The target, a putative transcriptional regulator from Burkholderiaceae: METIYDDALCADDNAQKKTDDLARDIIEQIADRWSILVIDALGTRGEMRFSRLREQIGGVSQKMLTKTLRQLERDGLVSRHVHPVIPPRVDYRLTPLGKSLLEKICGIWEWAETHMTEMEAARLQFDRKESGPIQQGHAMRQPVGRFG

The starting binder, a 66-residue miniprotein: SEEEKRRVLRRGRGRSRYIARLLGNSEEVIREVDREYDFLERNISRYTVEELRREARRIQEMVRSQ

Structure prediction before any mutation:
Amino acid sequence: METIYDDALCADDNAQKKTDDLARDIIEQIADRWSILVIDALGTRGEMRFSRLREQIGGVSQKMLTKTLRQLERDGLVSRHVHPVIPPRVDYRLTPLGKSLLEKICGIWEWAETHMTEMEAARLQFDRKESGPIQQGHAMRQPVGRFG
Amino acid sequence: SEEEKRRVLRRGRGRSRYIARLLGNSEEVIREVDREYDFLERNISRYTVEELRREARRIQEMVRSQ
């Protein structure tokens, strides 16, 4: 709470800038392949240890999974639970905030499914204009790399 | 309601297809996801909302077990 308390007391410009930065960081997190796979795995299978999670995701290096988990923990989306056994067992789980975010991400997937036909039609219409540009305007050039 | 059931199916299909692609699953797995959801949609009146949520979870587990 100390960081939040300091931000609230310091300055309006600093608080607004930190809020904007956090929003951008969250958006980038949900666009990150490894973050989504971790969130989904923990949401689907529940709490698990690092090695199990790495198996569930596949193709992720230990370094990358460690980085991903640290970022998710720093953002309050994942928590570590250390079991008091010998040797110590560490499990990862979604926090309530992480579960809330997963629900919002699922809403985006629902939106995409609902509107996929409309988006495909729009893409087709756009691509037809680009490939047959009898009426093409003066200023428009096609972007390099549009075929991703 | 039937609208709630359809929402459950849309959310589940979208999640399973997206995660399957992120996991690098074959197109056959994605087609299997679609076959499972097409079956549920054709038989939607035979399921409760809770039963459809269980089916969506089973399909998600199938995707992750690949």
């Amino acid at each position: 709470m100390e960081t939040i308390y300091d931000d609230a007391l310091c300055a309006d410009d600093n608080a607004q800038k930190k809020t904007d930065d956090l929003a951008r960081d969250i958006i980038e997190q949900i666009a990150d392949r490894w973050s989504i796979l971790v969130i989904d795995a923990l949401g689907t299978r529940g709490e698990m240890r690092f090695s199990r999670l790495r198996e569930q995701i596949g193709g992720v290096s230990q370094k990358m999974l460690t980085k991903t988990l640290r970022q998710l923990e720093r953002d309050g989306l994942v928590s570590r639970h250390v079991h008091p056994v010998i040797p110590p067992r560490v499990d990862y789980r979604l926090t309530p905030l992480g579960k809330s975010l997963l629900e919002k991400i699922c809403g985006i997937w629902e939106w995409a499914e609902t509107h996929m036909t409309e988006m495909e039609a729009a893409r087709l219409q756009f691509d037809r204009k680009e490939s047959g540009p009898i009426q093409q305007g003066h200023a428009m050039r096609q972007p390099v790399g549009r075929f991703g | 309601s039937e609208e709630e059931k359809r929402r459950v199916l849309r959310r589940g299909r979208g999640r399973s297809r997206y995660i399957a692609r992120l996991l690098g699953n074959s197109e056959e797995v994605i087609r299997e996801v679609d076959r499972e959801y097409d079956f549920l949609e054709r038989n939607i009146s035979r399921y409760t909302v809770e039963e459809l949520r269980r089916e969506a979870r089973r399909i998600q587990e199938m995707v992750r077990s690949q």

The site is helical. The target offers nonpolar surface at I36, L37, I57, C106 and W109, with acidic D40, E110 and E113 nearby. The binder's first helix lies across these residues, while its third meets target D40, A41, T44, R45 and Q56. All structures here come from models, and effects on binding are predicted from them, not measured.

## Candidate 1: R57Q

Changing R to Q at position 57, in the binder's third helix, leaves predicted affinity about the same. The arginine only grazes target T44, whereas glutamine hydrogen-bonds to its backbone. Binder E61 loses its salt bridge to target R45, perhaps cancelling the gain. The starting design remains the parent, the best design so far.

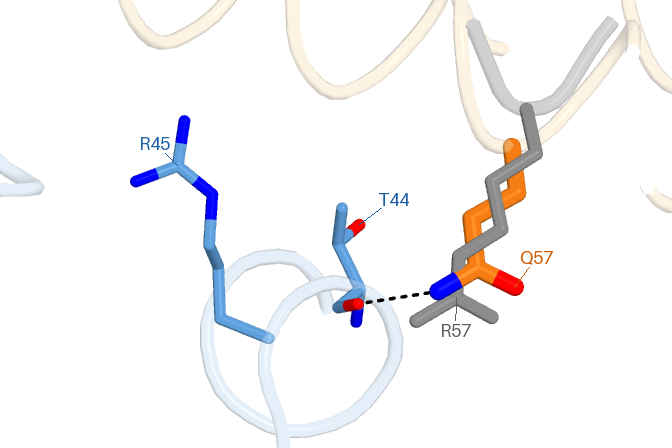
R57Q beside target T44 and R45, with the old side chain gray, the new one orange and target residues blue. Throughout, dashed lines are the polar contacts of just the one model drawn; only those that persist from model to model count as bonds in the text.

## Candidate 2: R15F

With R to F at position 15, the binder is predicted to bind more weakly. This first-helix arginine pairs with target D40, hydrogen-bonds to T44 and rests against L102, C106 and W109. The mutant cannot be placed reliably, plausibly because phenylalanine supplies neither polar interaction.

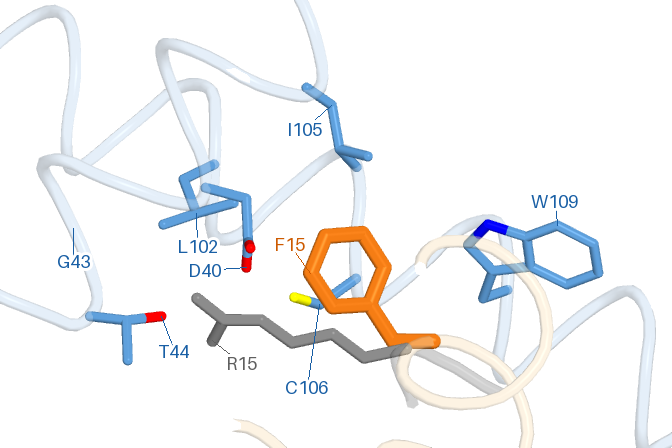
R15F with target D40, T44, L102, C106 and W109.

## Candidate 3: G14R and I19S

Mutating G to R at position 14 and I to S at position 19 decreases predicted affinity. In the parent, the glycine skims target W109 and E113, and the isoleucine sits against L37, D40 and W109. No dependable pose emerges. Crowding at 14 or lost nonpolar contact at 19 could be responsible.

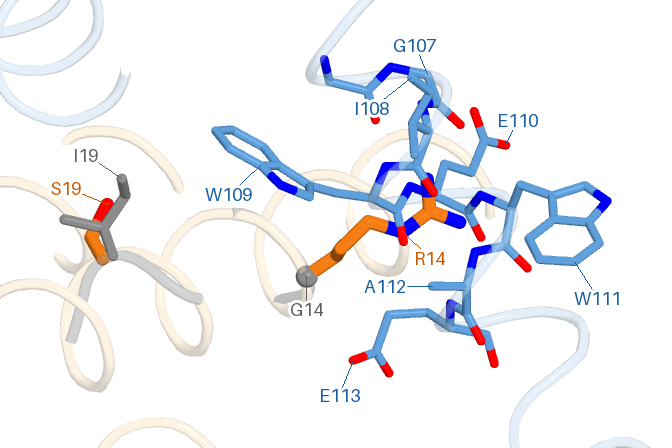
G14R and I19S laid onto the parent's pose, near target W109, E110 and E113.

## Candidate 4: Y37I and R57Q

Y to I at position 37, together with R to Q at position 57, is predicted to bind much like the parent. Position 37, in the second helix, has no lasting target contact either way. The glutamine again bonds to the target's T44 backbone, and binder R13 gains a salt bridge to target E113, without evident benefit.

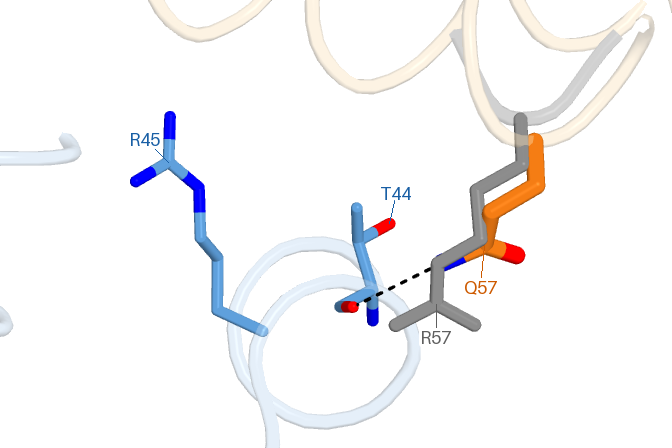
R57Q next to target T44 and R45.

## Candidate 5: R15K and I19F

This candidate combines R to K at position 15 with I to F at position 19, and predicted affinity holds steady. Lysine keeps the polar links to target D40 and T44 but gives up L102 and C106. Phenylalanine adds target I36, while binder Q60 loses its hydrogen bond to D40. Read alongside candidate 2, this suggests that positive charge matters at 15.

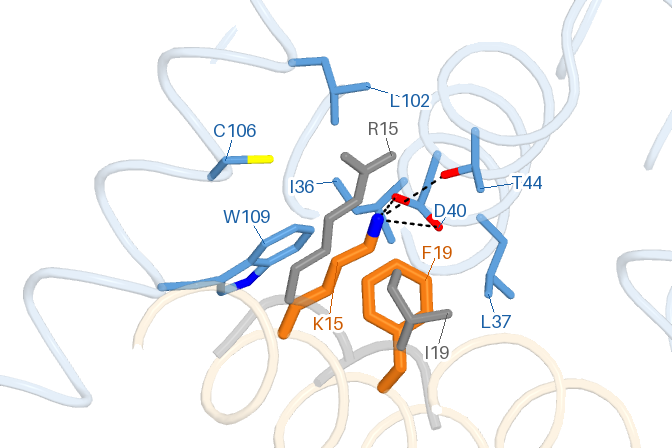
R15K and I19F among target I36, L37, D40, T44 and W109.

## Candidate 6: R11M

R to M at position 11 makes no appreciable difference to predicted affinity. The first-helix arginine bonds to the backbone of target E103 and forms a salt bridge with E110. Methionine keeps only the packing against C106 and E110, so those polar links appear dispensable.

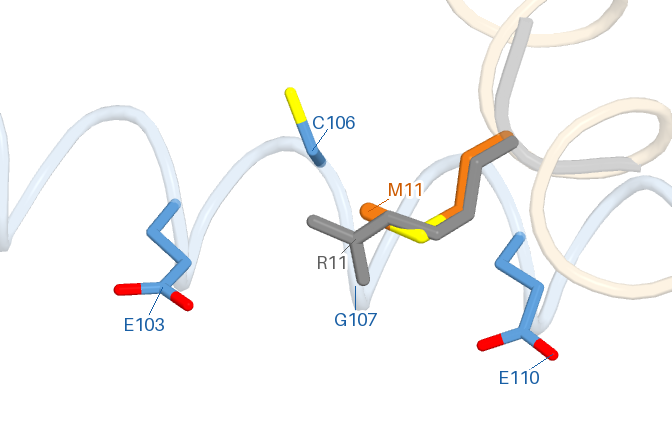
R11M with target E103, C106, G107 and E110.

## Candidate 7: S45D

After S to D at position 45, predicted binding is essentially unchanged. Neither residue engages the target from this second-helix position. Binder R15 loses contact with target L102, apparently at little cost.

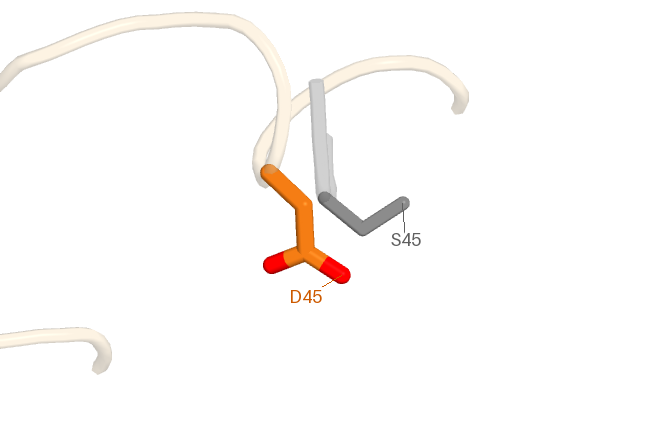
S45D, with no target residue close enough to draw.

## Candidate 8: G14A

With G to A at position 14, the binder is predicted to bind more tightly. Glycine hardly reaches target W109 and E113, while alanine settles against W109 and E110. Its methyl group probably fills a small gap, and alanine also favors a helix more than glycine does. This candidate becomes the parent.

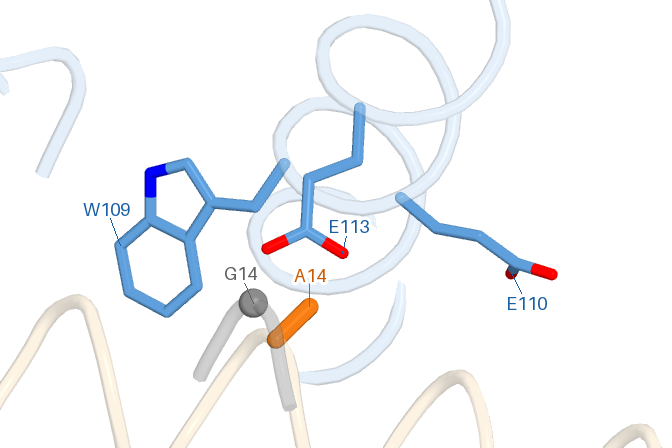
G14A facing target W109, E110 and E113.

## Candidate 9: R21L

Changing R to L at position 21 decreases predicted affinity. Neither side chain holds a steady contact with the target from this first-helix position, so the contacts do not explain the result.

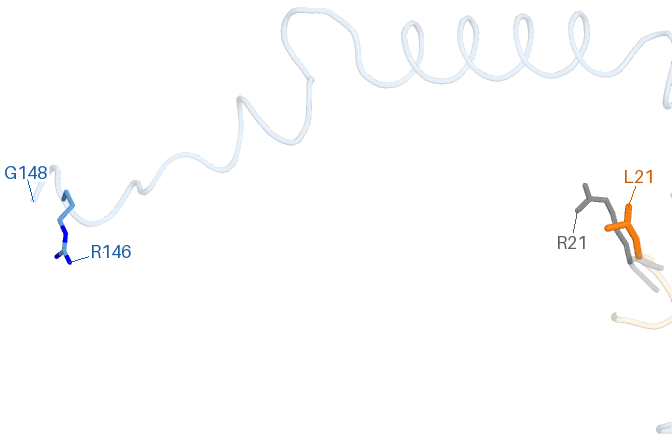
R21L near target R146 and G148.

## Candidate 10: Y18R

Y to R at position 18 gives a binder predicted to bind more weakly. Both residues lie against target W109, and binder R64 even gains contacts with target L37 and D40. An aromatic ring may simply suit the tryptophan better than a flexible, charged chain.

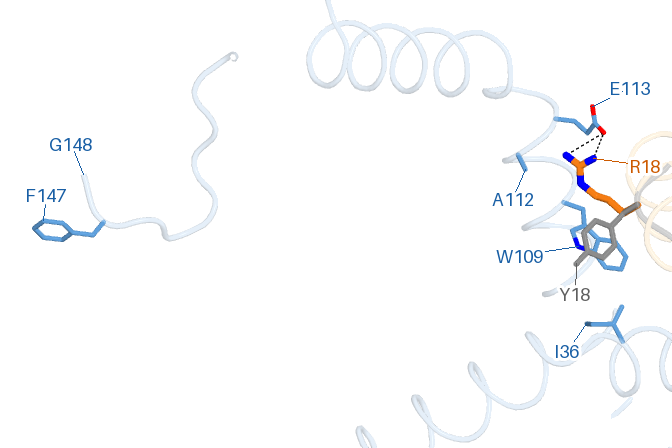
Y18R with target I36, W109, E113 and F147.

## Candidate 11: R11M and R57H

When R to M at position 11 joins R to H at position 57, predicted affinity increases. Methionine trades a hydrogen bond to the target's E103 backbone for packing against C106, G107 and E110. Histidine rests on target T44 and bonds to its backbone, where arginine made only glancing contact.

R11M alone was neutral, but on an earlier parent, so neither mutation can claim the gain. Both join A14 in the new parent.

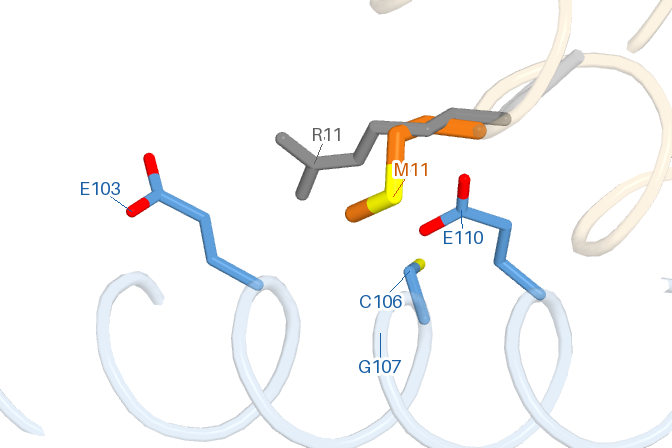
R11M beside target E103, C106, G107 and E110.

## Candidate 12: Q60A

Mutating Q to A at position 60 decreases predicted affinity. The third-helix glutamine hydrogen-bonds to target D40 and leans on T44, which alanine scarcely reaches. Binder E61 also loses its packing and salt bridge with target R45. A new hydrogen bond from binder S65 to R45 seems too little to compensate.

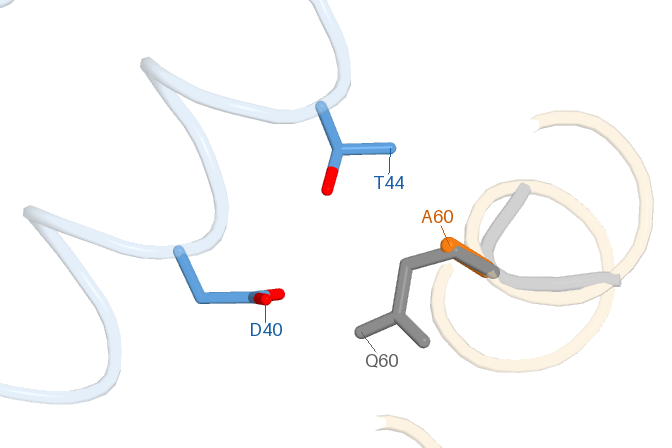
Q60A with target D40 and T44.

## Candidate 13: A14K and R64N

Carrying A to K at position 14 and R to N at position 64, this candidate is predicted to bind far more weakly. Its pose is uncertain. Lysine may crowd the spot where alanine meets target W109 and E110. Asparagine cannot reproduce arginine's salt bridge to target D40 and may fall short of A41, T44 and Q56. Either change could dominate.

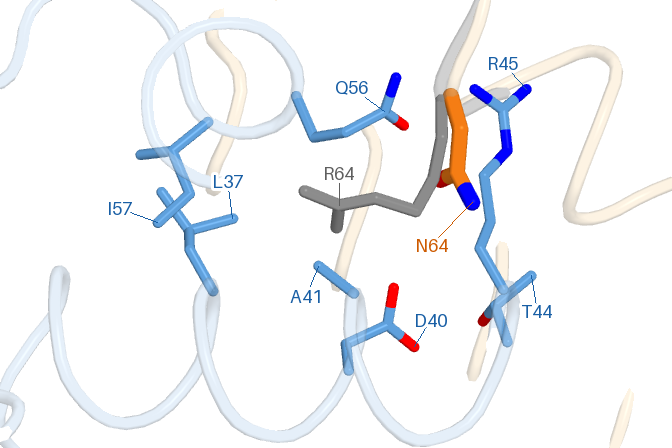
R64N laid onto the parent's pose, among target D40, A41, T44 and Q56.

## Candidate 14: R64W

R to W at position 64 brings a large increase in predicted affinity. Arginine pairs with target D40, touches A41 and T44, and bonds to the Q56 backbone. Tryptophan spreads across L37, D40, A41, T44, R45, Q56 and I57, hydrogen-bonding to D40 and, through its backbone, to R45.

The broad ring likely fills this partly nonpolar patch while still offering the aspartate a donor. That appears to outweigh the contacts lost by binder M11 with target G107 and by binder E61 with target R45. W64 enters the parent.

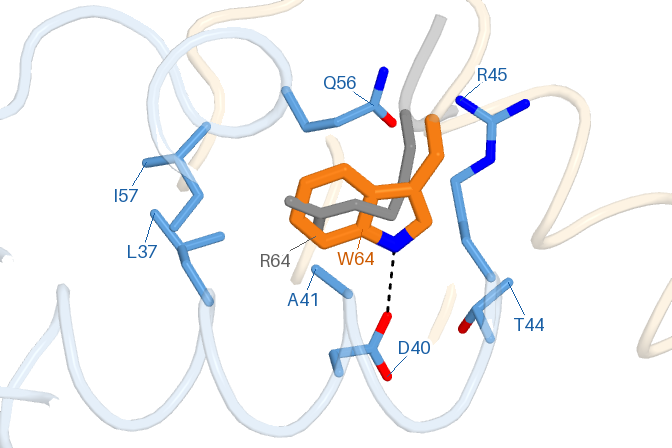
R64W among target L37, D40, A41, T44, R45, Q56 and I57.

## Candidate 15: A14W and R17D

With A to W at position 14 and R to D at position 17, predicted affinity decreases sharply. Tryptophan meets the same target residues as alanine, W109 and E113, so its bulk may only add strain. Aspartate loses arginine's faint contact with E113 and puts negative charge near that acidic residue. The two effects cannot be separated.

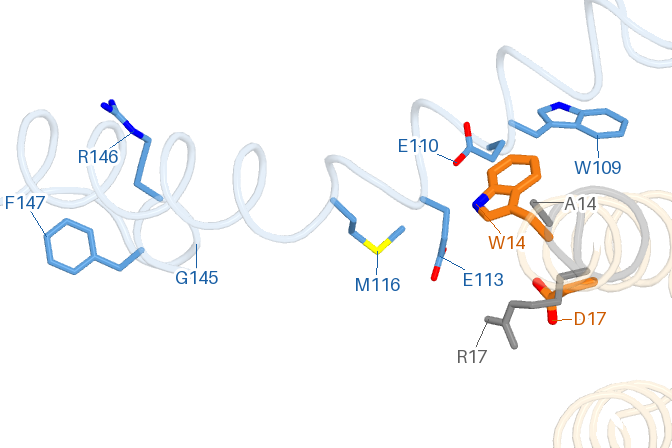
A14W and R17D near target W109, E110 and E113.

## Candidate 16: Y18F

Y to F at position 18 leaves predicted affinity roughly where it was. The ring stays against target W109, although contact with F147 disappears. The tyrosine hydroxyl seems to contribute little.

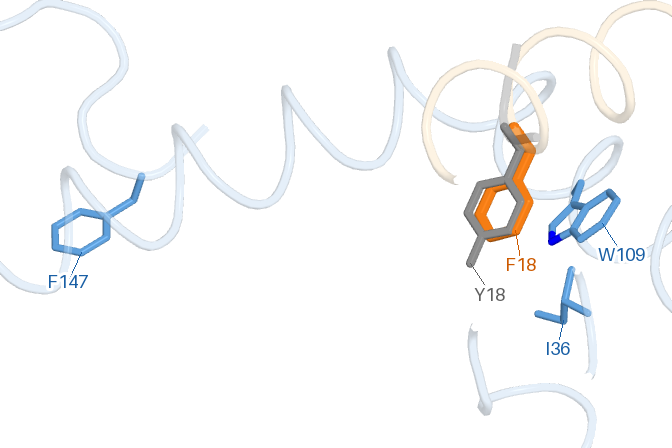
Y18F with target I36, W109 and F147.

## Candidate 17: W64I

After W to I at position 64, the binder is predicted to bind more weakly. Isoleucine retains target T44, R45 and Q56 but loses L37, D40, A41, I57 and both hydrogen bonds. New contacts from binder L22, H57 and S65 apparently cannot replace the ring.

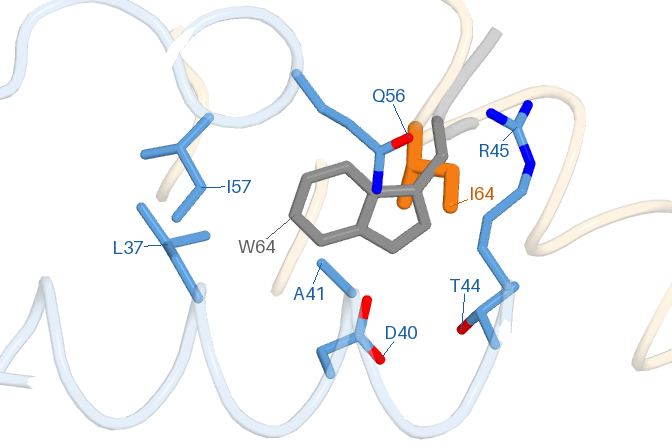
W64I with target L37, D40, A41, T44, R45, Q56 and I57.

## Candidate 18: Y18F and R21N

Pairing Y to F at position 18 with R to N at position 21 has little effect on predicted affinity. Phenylalanine keeps target W109 and exchanges F147 for I36. Position 21 still has no stable partner, leaving it unclear why asparagine is tolerated here when leucine earlier was not.

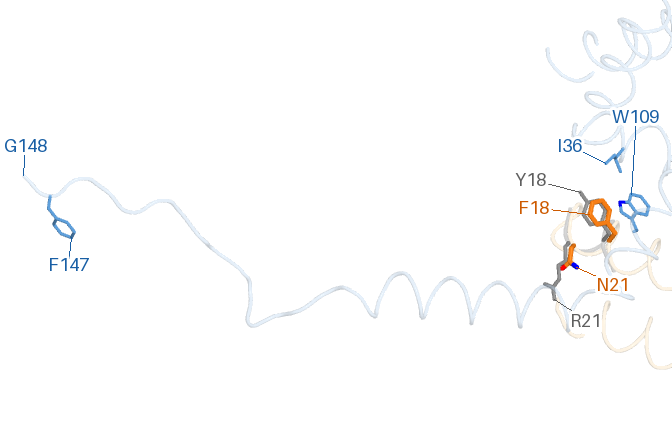
Y18F and R21N near target I36, W109, F147 and G148.

## Candidate 19: Q60A

Q to A at position 60, now on the W64 parent, is predicted to bind about equally well. Alanine again loses the bond to target D40 and most contact with T44. This time binder Y18, H57 and E61 gain contacts with target I36, T44 and R45, respectively. These, or W64 itself, may cushion the loss. The parent keeps Q60.

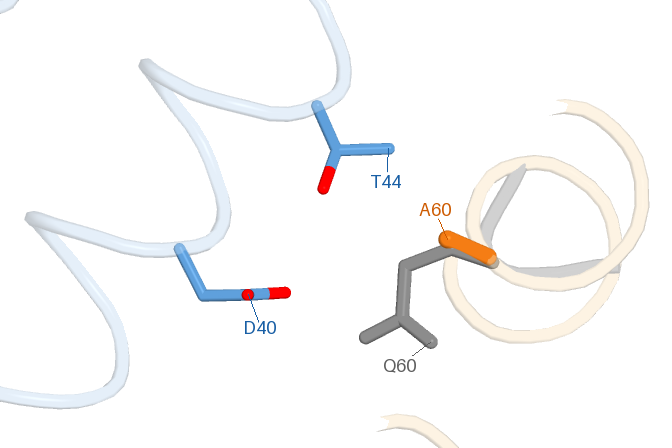
Q60A beside target D40 and T44.

## What this target wants

The best design is candidate 14, which carries R11M, G14A, R57H and R64W and is predicted to bind far more tightly than the start.

Its sequence: SEEEKRRVLRMGRARSRYIARLLGNSEEVIREVDREYDFLERNISRYTVEELRREAHRIQEMVWSQ

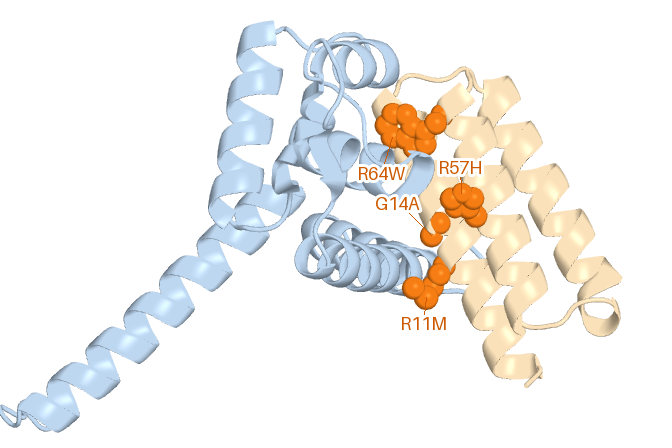
The final complex, with the target pale blue, the binder pale orange and side chains that differ from the start as orange spheres.

On the binder's third helix, the predictions most clearly favor tryptophan at 64, which covers the patch around target L37, A41 and I57 while bonding to D40. Arginine and isoleucine both do less well. Binder H57, Q60 and E61 add contacts around target T44, though Q60 appears less important once W64 is present.

On the first helix, they favor alanine at 14 and an aromatic ring at 18 against target W109, plus a positive side chain at 15 for target D40. Binder M11, I19, L22 and L23 supply nonpolar packing, and R10 pairs with target E110.

The predictions argue against phenylalanine at 15, arginine at 18 and leucine at 21. Large residues at 14 also look risky, although each was tried alongside another mutation. The second-helix changes bring no predicted gain, and an extra hydrogen bond or salt bridge is no guarantee of one. What the favored candidates share is added packing against the target.